A binder for this site has to solve a mixed chemical problem. Hydrophobic side chains lie beside acids, bases and loop backbone, so covering the greasy parts risks burying polar groups without partners. The target is a pyridoxamine 5'-phosphate oxidase-related FMN-binding protein from the Terrabacteria group, possibly just one domain of it. All structures and binding effects described here are computed, not measured.

Target sequence: MPEQERPSQRSEPKVTRPRMPVDYGIHPLEAGGLIPWSTVTDQLVNARNYWAVTTGQGRPHAMPVWAIWLDGALYFSTDRASRKSRNLATNPEIVMHLESGDDVVILEGTAEEITDPELLARFADAHEAKYQIRPVTDGSAPIYGLRPRVVHAWLEQDFSRTATSWRFDRSG

Starting minibinder, 66 residues: MSEERRKLTALYEFMLRLMRELEERGEAFDRAARRAMKRALRQKARELGIDPAKLRMFLFTYLDDD

In silico complex, binder last:
Amino acid sequence: MPEQERPSQRSEPKVTRPRMPVDYGIHPLEAGGLIPWSTVTDQLVNARNYWAVTTGQGRPHAMPVWAIWLDGALYFSTDRASRKSRNLATNPEIVMHLESGDDVVILEGTAEEITDPELLARFADAHEAKYQIRPVTDGSAPIYGLRPRVVHAWLEQDFSRTATSWRFDRSG
Amino acid sequence: MSEERRKLTALYEFMLRLMRELEERGEAFDRAARRAMKRALRQKARELGIDPAKLRMFLFTYLDDD
């Protein structure tokens, strides 16, 4: 069951079926088969490695990272001089996704450097539990959060019926 | 507590120390400095006995330049 964030909760996302050729045999108004959000959050919690795709100077860069799914957002720490951090300093648009091209989760949105001390502490605790490293939270290294604007997911077993998109408000 | 935690924490603190030393000396963290840091981290990881797959993800996460 996905957990709603208490303060500054985002409005409920618009859930849709991606556009498909009509010969896939699915009626446009059919809602059956869409993936529940809890399936996506389970995959995000359980993954160990995540892909981060950033853009700088008109060029994309993709790199695996360690990350933490926490309260509806995906967080990671890096060095401020890293290529991904330099890219994000000039273009905050980011895509993060899981490893599988078969059972897929893709997050799209903007990365934001977090500064809230309570959130930083929760991230550090979860990161230490998951990866055995407690990242610094004193501002010397950035910790980015991606609260997705759009999420796409599907399962290989039944791609056409399970393909699901969630669109969250831009104010979120 | 766990041996893995001690090893990874030691590597992370070593990286932070190297970065602080560069900053204190006023040295640029350019491509050459990043390559030198990666070499030092690889050597330290070998001394600590850190799993090569974890070292790769460590480097990808923190020092993603070549």
């Amino acid at each position: 069951m996905p957990e709603q964030e208490r303060p500054s909760q985002r409005s409920e996302p618009k859930v849709t079926r991606p556009r498909m050729p009509v010969d896939y045999g699915i009626h446009p108004l059919e809602a059956g088969g869409l993936i529940p959000w809890s399936t996506v959050t389970d995959q995000l919690v359980n993954a160990r490695n995540y892909w981060a795709v950033t853009t700088g100077q008109g060029r994309p860069h993709a790199m695996p990272v360690w990350a933490i799914w926490l309260d509806g957002a995906l967080y990671f720490s890096t060095d401020r001089a890293s290529r991904k951090s330099r890219n994000l300093a000039t273009n905050p648009e980011i895509v993060m996704h899981l490893e599988s091209g078969d059972d897929v989760v893709i997050l799209e949105g903007t990365a934001e450097e977090i500064t809230d001390p309570e959130l930083l502490a929760r991230f550090a605790d979860a990161h230490e539990a998951k990866y055995q490293i407690r990242p610094v939270t004193d501002g010397s290294a950035p910790i980015y959060g991606l609260r997705p604007r759009v999420v796409h997911a599907w399962l290989e077993q039944d791609f056409s019926r399970t393909a699901t998109s969630w669109r969250f408000d831009r104010s979120g | 507590m766990s041996e893995e935690r001690r090893k990874l924490t030691a590597l992370y603190e070593f990286m932070l120390r190297l970065m602080r030393e560069l900053e204190e000396r006023g040295e640029a963290f350019d491509r050459a400095a990043r390559r030198a840091m990666k070499r030092a981290l690889r050597q330290k990881a070998r001394e600590l006995g850190i799993d090569p797959a974890k070292l790769r993800m460590f480097l990808f996460t923190y020092l993603d330049d070549d």

The binder has three helices. Its first runs along the target's E128 and the loop from Q132 to V136, while its third lies against the target's M63 to W66 and S77 to K84. Changes are always in the binder. Each design is compared with the reference, the best sequence so far, and its changes are kept only if it becomes the new reference.

The design with F29Q, R34E and D64A shows a large loss of predicted affinity. In the binder's tail, D64 forms a salt bridge with the target's K84 and hydrogen bonds to the backbone of R83 and K84, which alanine cannot reproduce. Loop residue 29 loosens from the target's A81, and R34E in helix 2 removes a likely repulsion with the target's R86 without finding a partner. Any of the three could contribute.

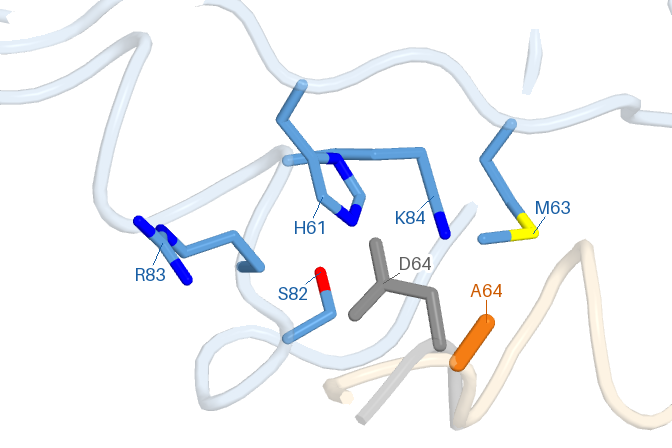
D64A near target H61, M63, R83 and K84, with the old side chain gray, the new one orange and target residues blue. Dashes in these pictures mark polar contacts in a single prediction; the description keeps to bonds found in a majority of the models.

With F29M and Y62S introduced, predicted affinity falls sharply. Methionine finds no lasting contact, and serine at the end of helix 3 gives up the tyrosine's packing against the target's S77 and T78. Contacts also disappear in helix 1, suggesting that the whole binder sits less securely.

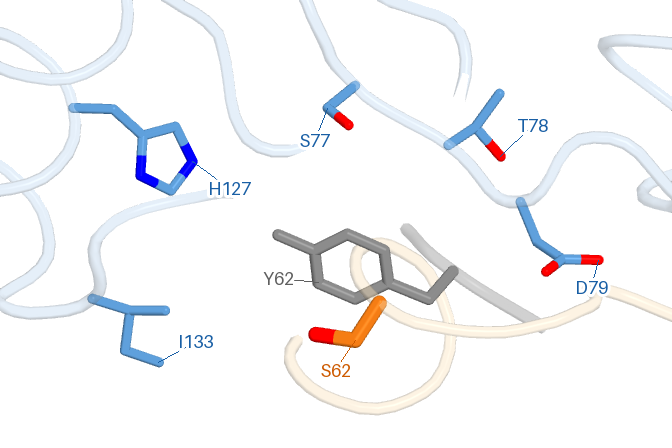
Y62S with target S77, T78 and D79.

L8F and F29L render the binder less potent in prediction. In helix 1, F8 meets the target's Q132 and I133 as leucine did, and L29 still rests on the target's A81. The contacts leave this loss unexplained.

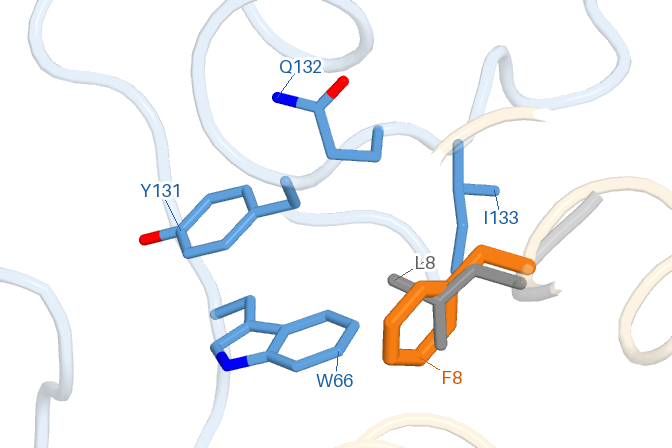
L8F with target Q132 and I133.

The combination of R5K, E23A and Y62F leaves predicted affinity about level, and the reference stands. Lysine preserves helix 1's salt bridge to the target's E128, and position 23 has no stable contact either way. F62 adds packing on the target's W66 and a backbone hydrogen bond to D79, without a net benefit in this company.

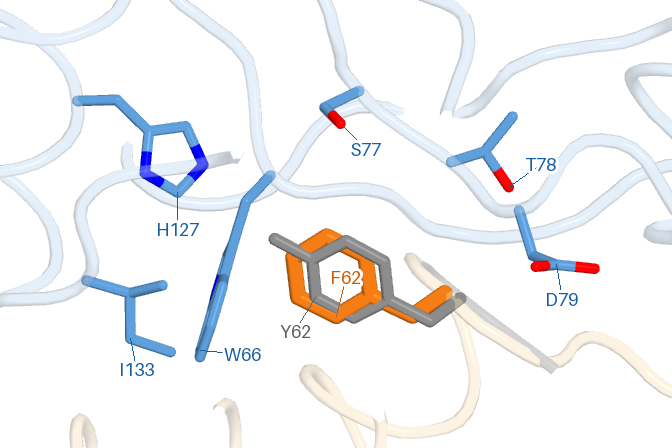
Y62F with target W66, S77, T78 and D79.

With F60Y, Y62F and D64G introduced, predicted affinity rises, and this design becomes the reference. In helix 3, Y60 keeps its contacts with the target's M63, P64 and K84, while F62 settles against hydrophobic W66 and I133. The binder's R34 now pairs with the target's D79. Glycine surrenders the salt bridge and hydrogen bonds of D64, so these are evidently dispensable here. Its flexibility may help the tail, but no change can be credited alone.

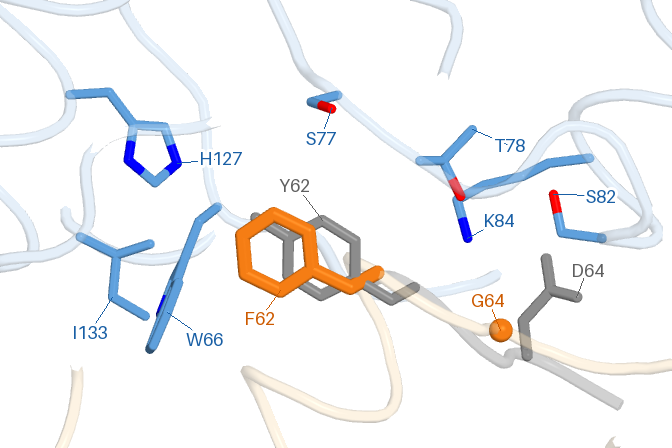
Y62F and D64G with target W66, S82, K84 and I133.

L16S, F58W and F62Y render the binder far less potent in prediction. The complex cannot be placed reliably, so only the old contacts can guide us. L16, in helix 1, covers the target's V136, while F58 and F62 share its W66 and I133. Shrinking one hydrophobic residue while enlarging the other two may spoil the fit.

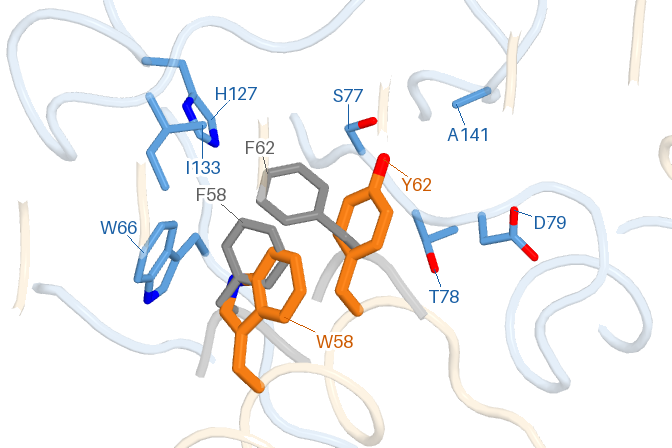
F62Y and F58W with target W66, D79 and I133.

The pair F29E and K54T gives a predicted gain in affinity and becomes the reference. In helix 3, threonine removes a positive charge near the target's R48 and packs against W66. Glutamate leaves the target's D79 and lies loosely by A81 and R86. Both changes make electrostatic sense beside arginines, although their shares cannot be separated.

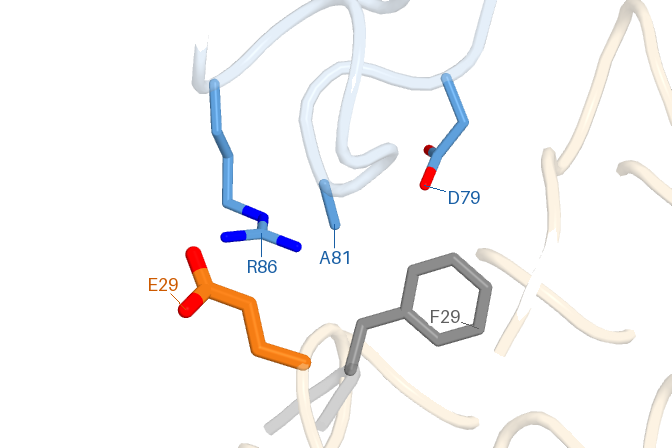
F29E with target D79, A81 and R86.

With Y12K and F62Y introduced, predicted affinity falls. In helix 1, Y12 lies across the target's I133 and P135 and hydrogen bonds to the V136 backbone. Lysine bonds to the R134 backbone instead and loses P135. Y62 leaves the target's W66 and I133 for S77, perhaps because its hydroxyl suits hydrophobic surroundings poorly.

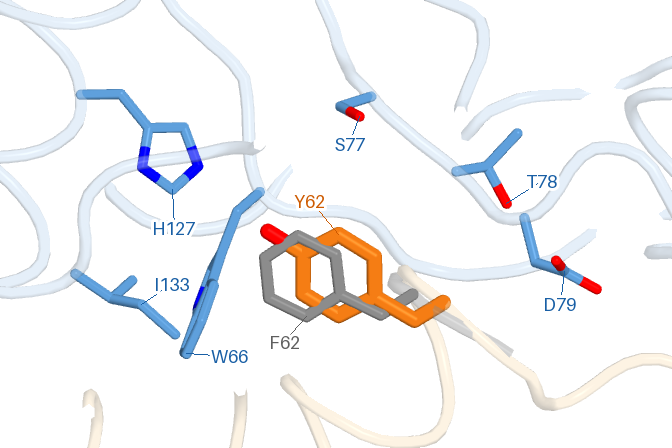
F62Y with target W66, S77 and I133.

L8I and Y12L render the binder much less potent in prediction. Both new side chains reach the target's I133, but position 8 loses Q132, and position 12 loses P135 and the hydrogen bond to V136. Hydrophobicity alone seems a poor substitute for the right shape and reach.

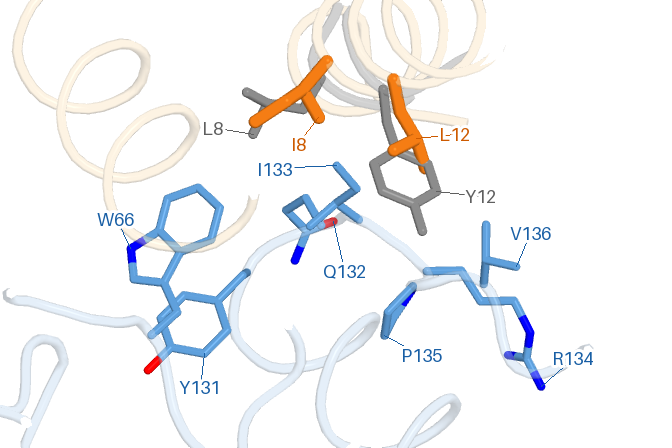
Y12L and L8I with target Q132, I133, P135 and V136.

The design carrying T9V and T61E shows a loss of predicted affinity. Position 9 in helix 1 only grazes the target's Q132 either way, so suspicion falls on helix 3. There T61 packs on the target's V65 and makes hydrogen bonds with W66, T78 and K84. The longer glutamate trades this network for contacts with S77, D79 and H127, and the binder's F58 slips off the target's W66.

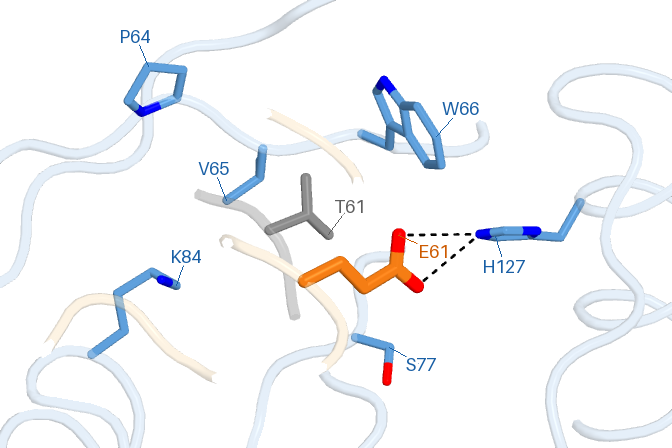
T61E with target V65, W66, S77, K84 and H127.

With R5E, F62L and L63Q introduced, predicted affinity drops. E5 turns the salt bridge with the target's E128 into a meeting of like charges. L62 loses the ring's packing on the target's W66 and I133, along with the backbone bond to D79. Its neighbor at 63 remains loosely engaged, making the first two changes the likelier causes.

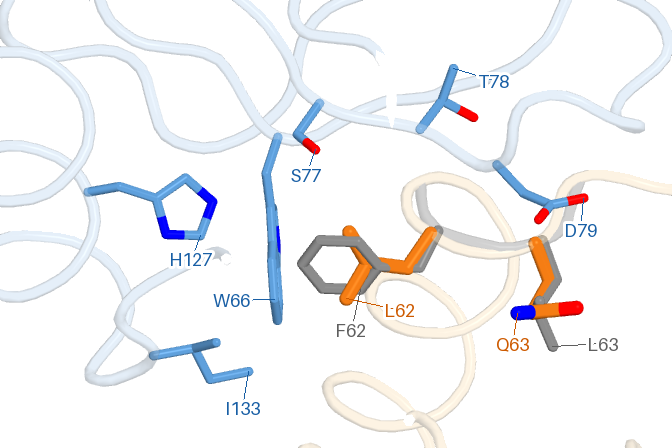
F62L and L63Q with target W66, D79 and I133.

R5Q and M19V render the binder more potent in prediction, and both pass into the reference. Neutral glutamine hydrogen bonds to the target's E128, so a salt bridge is not required. The binder's S2 and E4 now engage the target's Q132, while V19 in helix 1 largely withdraws from D79. A better seated start to this helix may explain the gain.

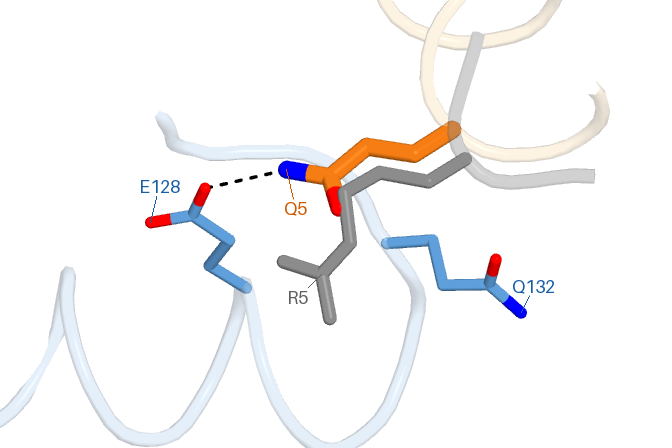
R5Q with target E128 and Q132.

Together, Y12V, M57V and L63F bring a large predicted loss of affinity. No reliable arrangement of the complex emerges. In the reference, M57 extends from helix 3 across the target's N49, P64, V65 and W66, and L63 rests on D79. Short, branched valine probably cannot match the reach of either M57 or Y12.

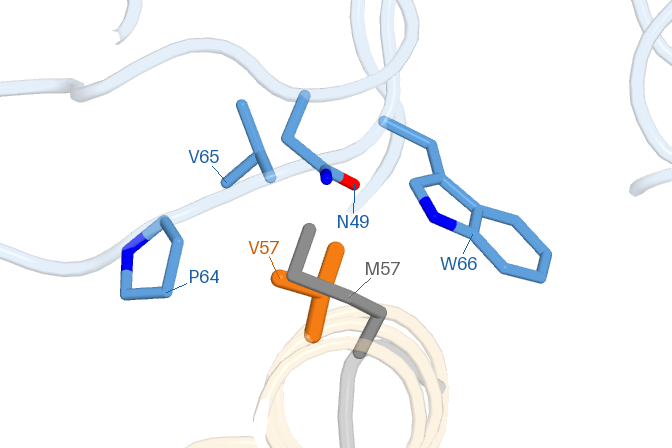
M57V with target N49, P64, V65 and W66.

With Y12F and L63F introduced, predicted affinity falls steeply. F12 keeps its ring on the target's I133 and P135 but has no hydroxyl to offer the V136 backbone. F63 sits only loosely by the target's D79, and the binder's S2 and E4 let go of Q132. The missing hydroxyl is a plausible cause, though L63F may share the blame.

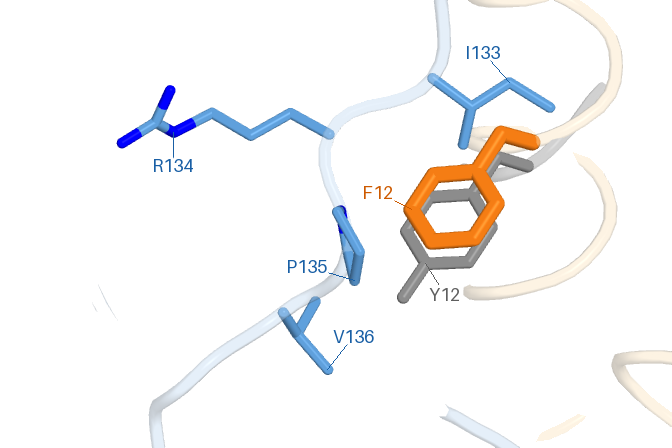
Y12F with target I133, P135 and V136.

Y60F and D65S render the binder neither more nor less potent in prediction, so the reference stays. F60 keeps the same contacts with the target's M63, P64 and K84. In the tail, serine loses the hydrogen bond to the target's H61 and most of the packing there. Neither the hydroxyl at 60 nor the acid at 65 appears essential.

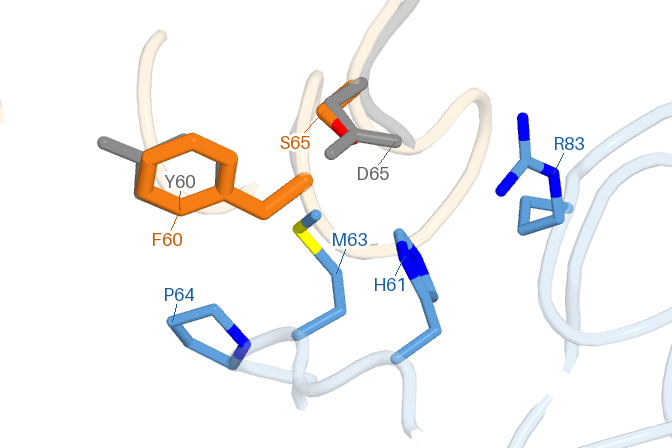
Y60F and D65S with target H61, M63 and P64.

The pair F58Y and L63N gives a large loss of predicted affinity. Y58 still meets the target's W66 and I133, but may bring a poorly satisfied hydroxyl into that hydrophobic patch. N63 loosens from the target's D79. The tail gains backbone hydrogen bonds while helix 1 loses some of its hold on the target's Q132, a reminder that new bonds need not mean a better complex.

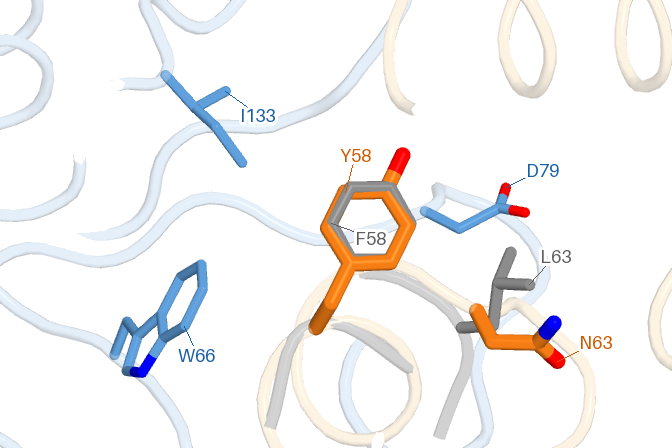
F58Y and L63N with target W66, D79 and I133.

With M57N, D65V and D66Q introduced, predicted affinity declines. Asparagine hydrogen bonds to the target's N49 and still touches W66, but uncovers P64 and V65, probably a poor trade. In the tail, V65 loses the bond to the target's H61, while Q66 gains a backbone bond to R83.

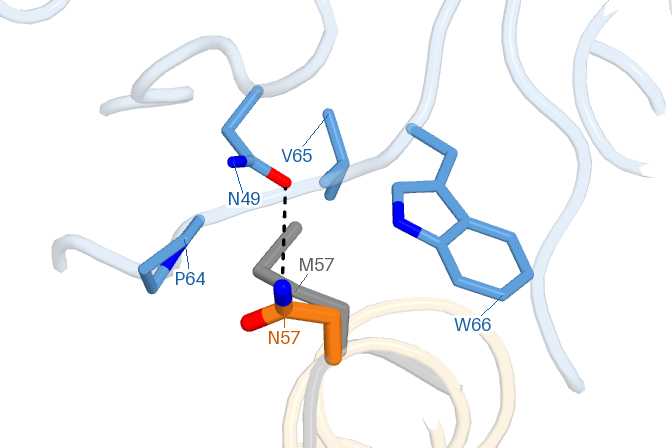
M57N with target N49, P64, V65 and W66.

Y12D, Y60N and D65A render the binder far less potent in prediction. D12 retains only the target's I133, N60 loses P64, and A65 only brushes H61 and M63. Since serine at 65 was tolerated earlier, removing the two aromatic rings is the likelier explanation.

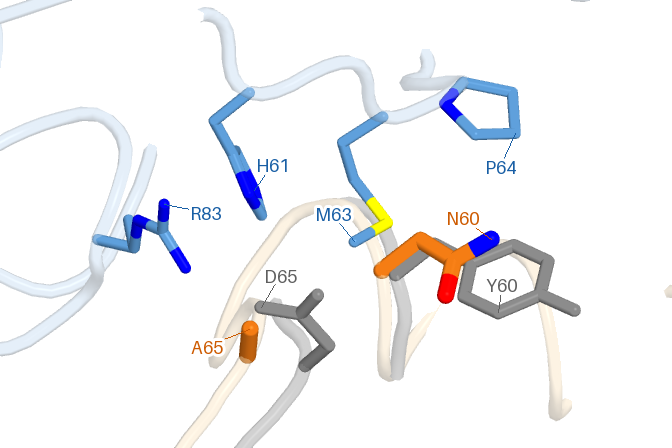
Y60N and D65A with target H61, M63 and P64.

The best design overall is the reference established by R5Q and M19V, which also carries F29E, K54T, F60Y, Y62F and D64G. Its modelled interface is confident, and it is predicted to bind far better than the start.

Final sequence: MSEEQRKLTALYEFMLRLVRELEERGEAEDRAARRAMKRALRQKARELGIDPATLRMFLYTFLGDD

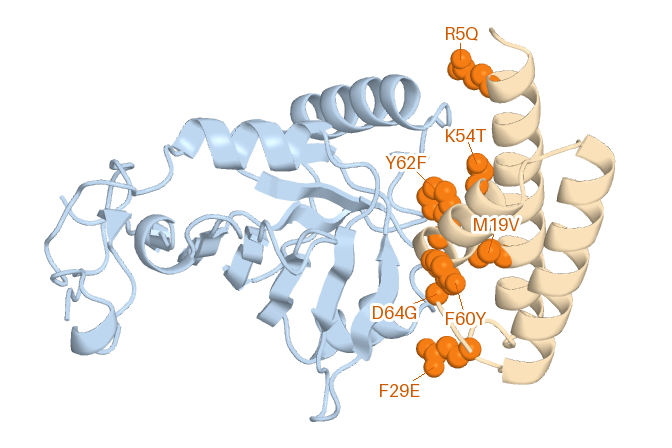
The final complex, with the target pale blue, the binder pale orange and side chains that differ from the start as orange spheres.

What, then, does this target want? Because the changes came in groups, each preference is an inference. On helix 3, the predictions favor a long hydrophobic methionine at 57 over the target's P64, V65 and W66, and phenylalanines at 58 and 62 against its W66 and I133. They favor either tyrosine or phenylalanine at 60, a compact threonine at 61 to keep the hydrogen bond network, and leucine at 63.

On helix 1, they favor leucine at 8, a hydrogen bond donor such as glutamine at 5 facing the target's E128, and especially tyrosine at 12, whose ring covers the target's I133 and P135 while it bonds to the V136 backbone. Every design that replaces this tyrosine is predicted to bind more weakly. At the edges, glutamate at 29, threonine at 54 and glycine at 64 accompany predicted gains, and 65 seems more forgiving.

The predictions argue against shortening the side chains at 12, 57 or 62, enlarging the ring at 58, putting glutamate at 61, and placing like charges opposite the target's E128 or R48.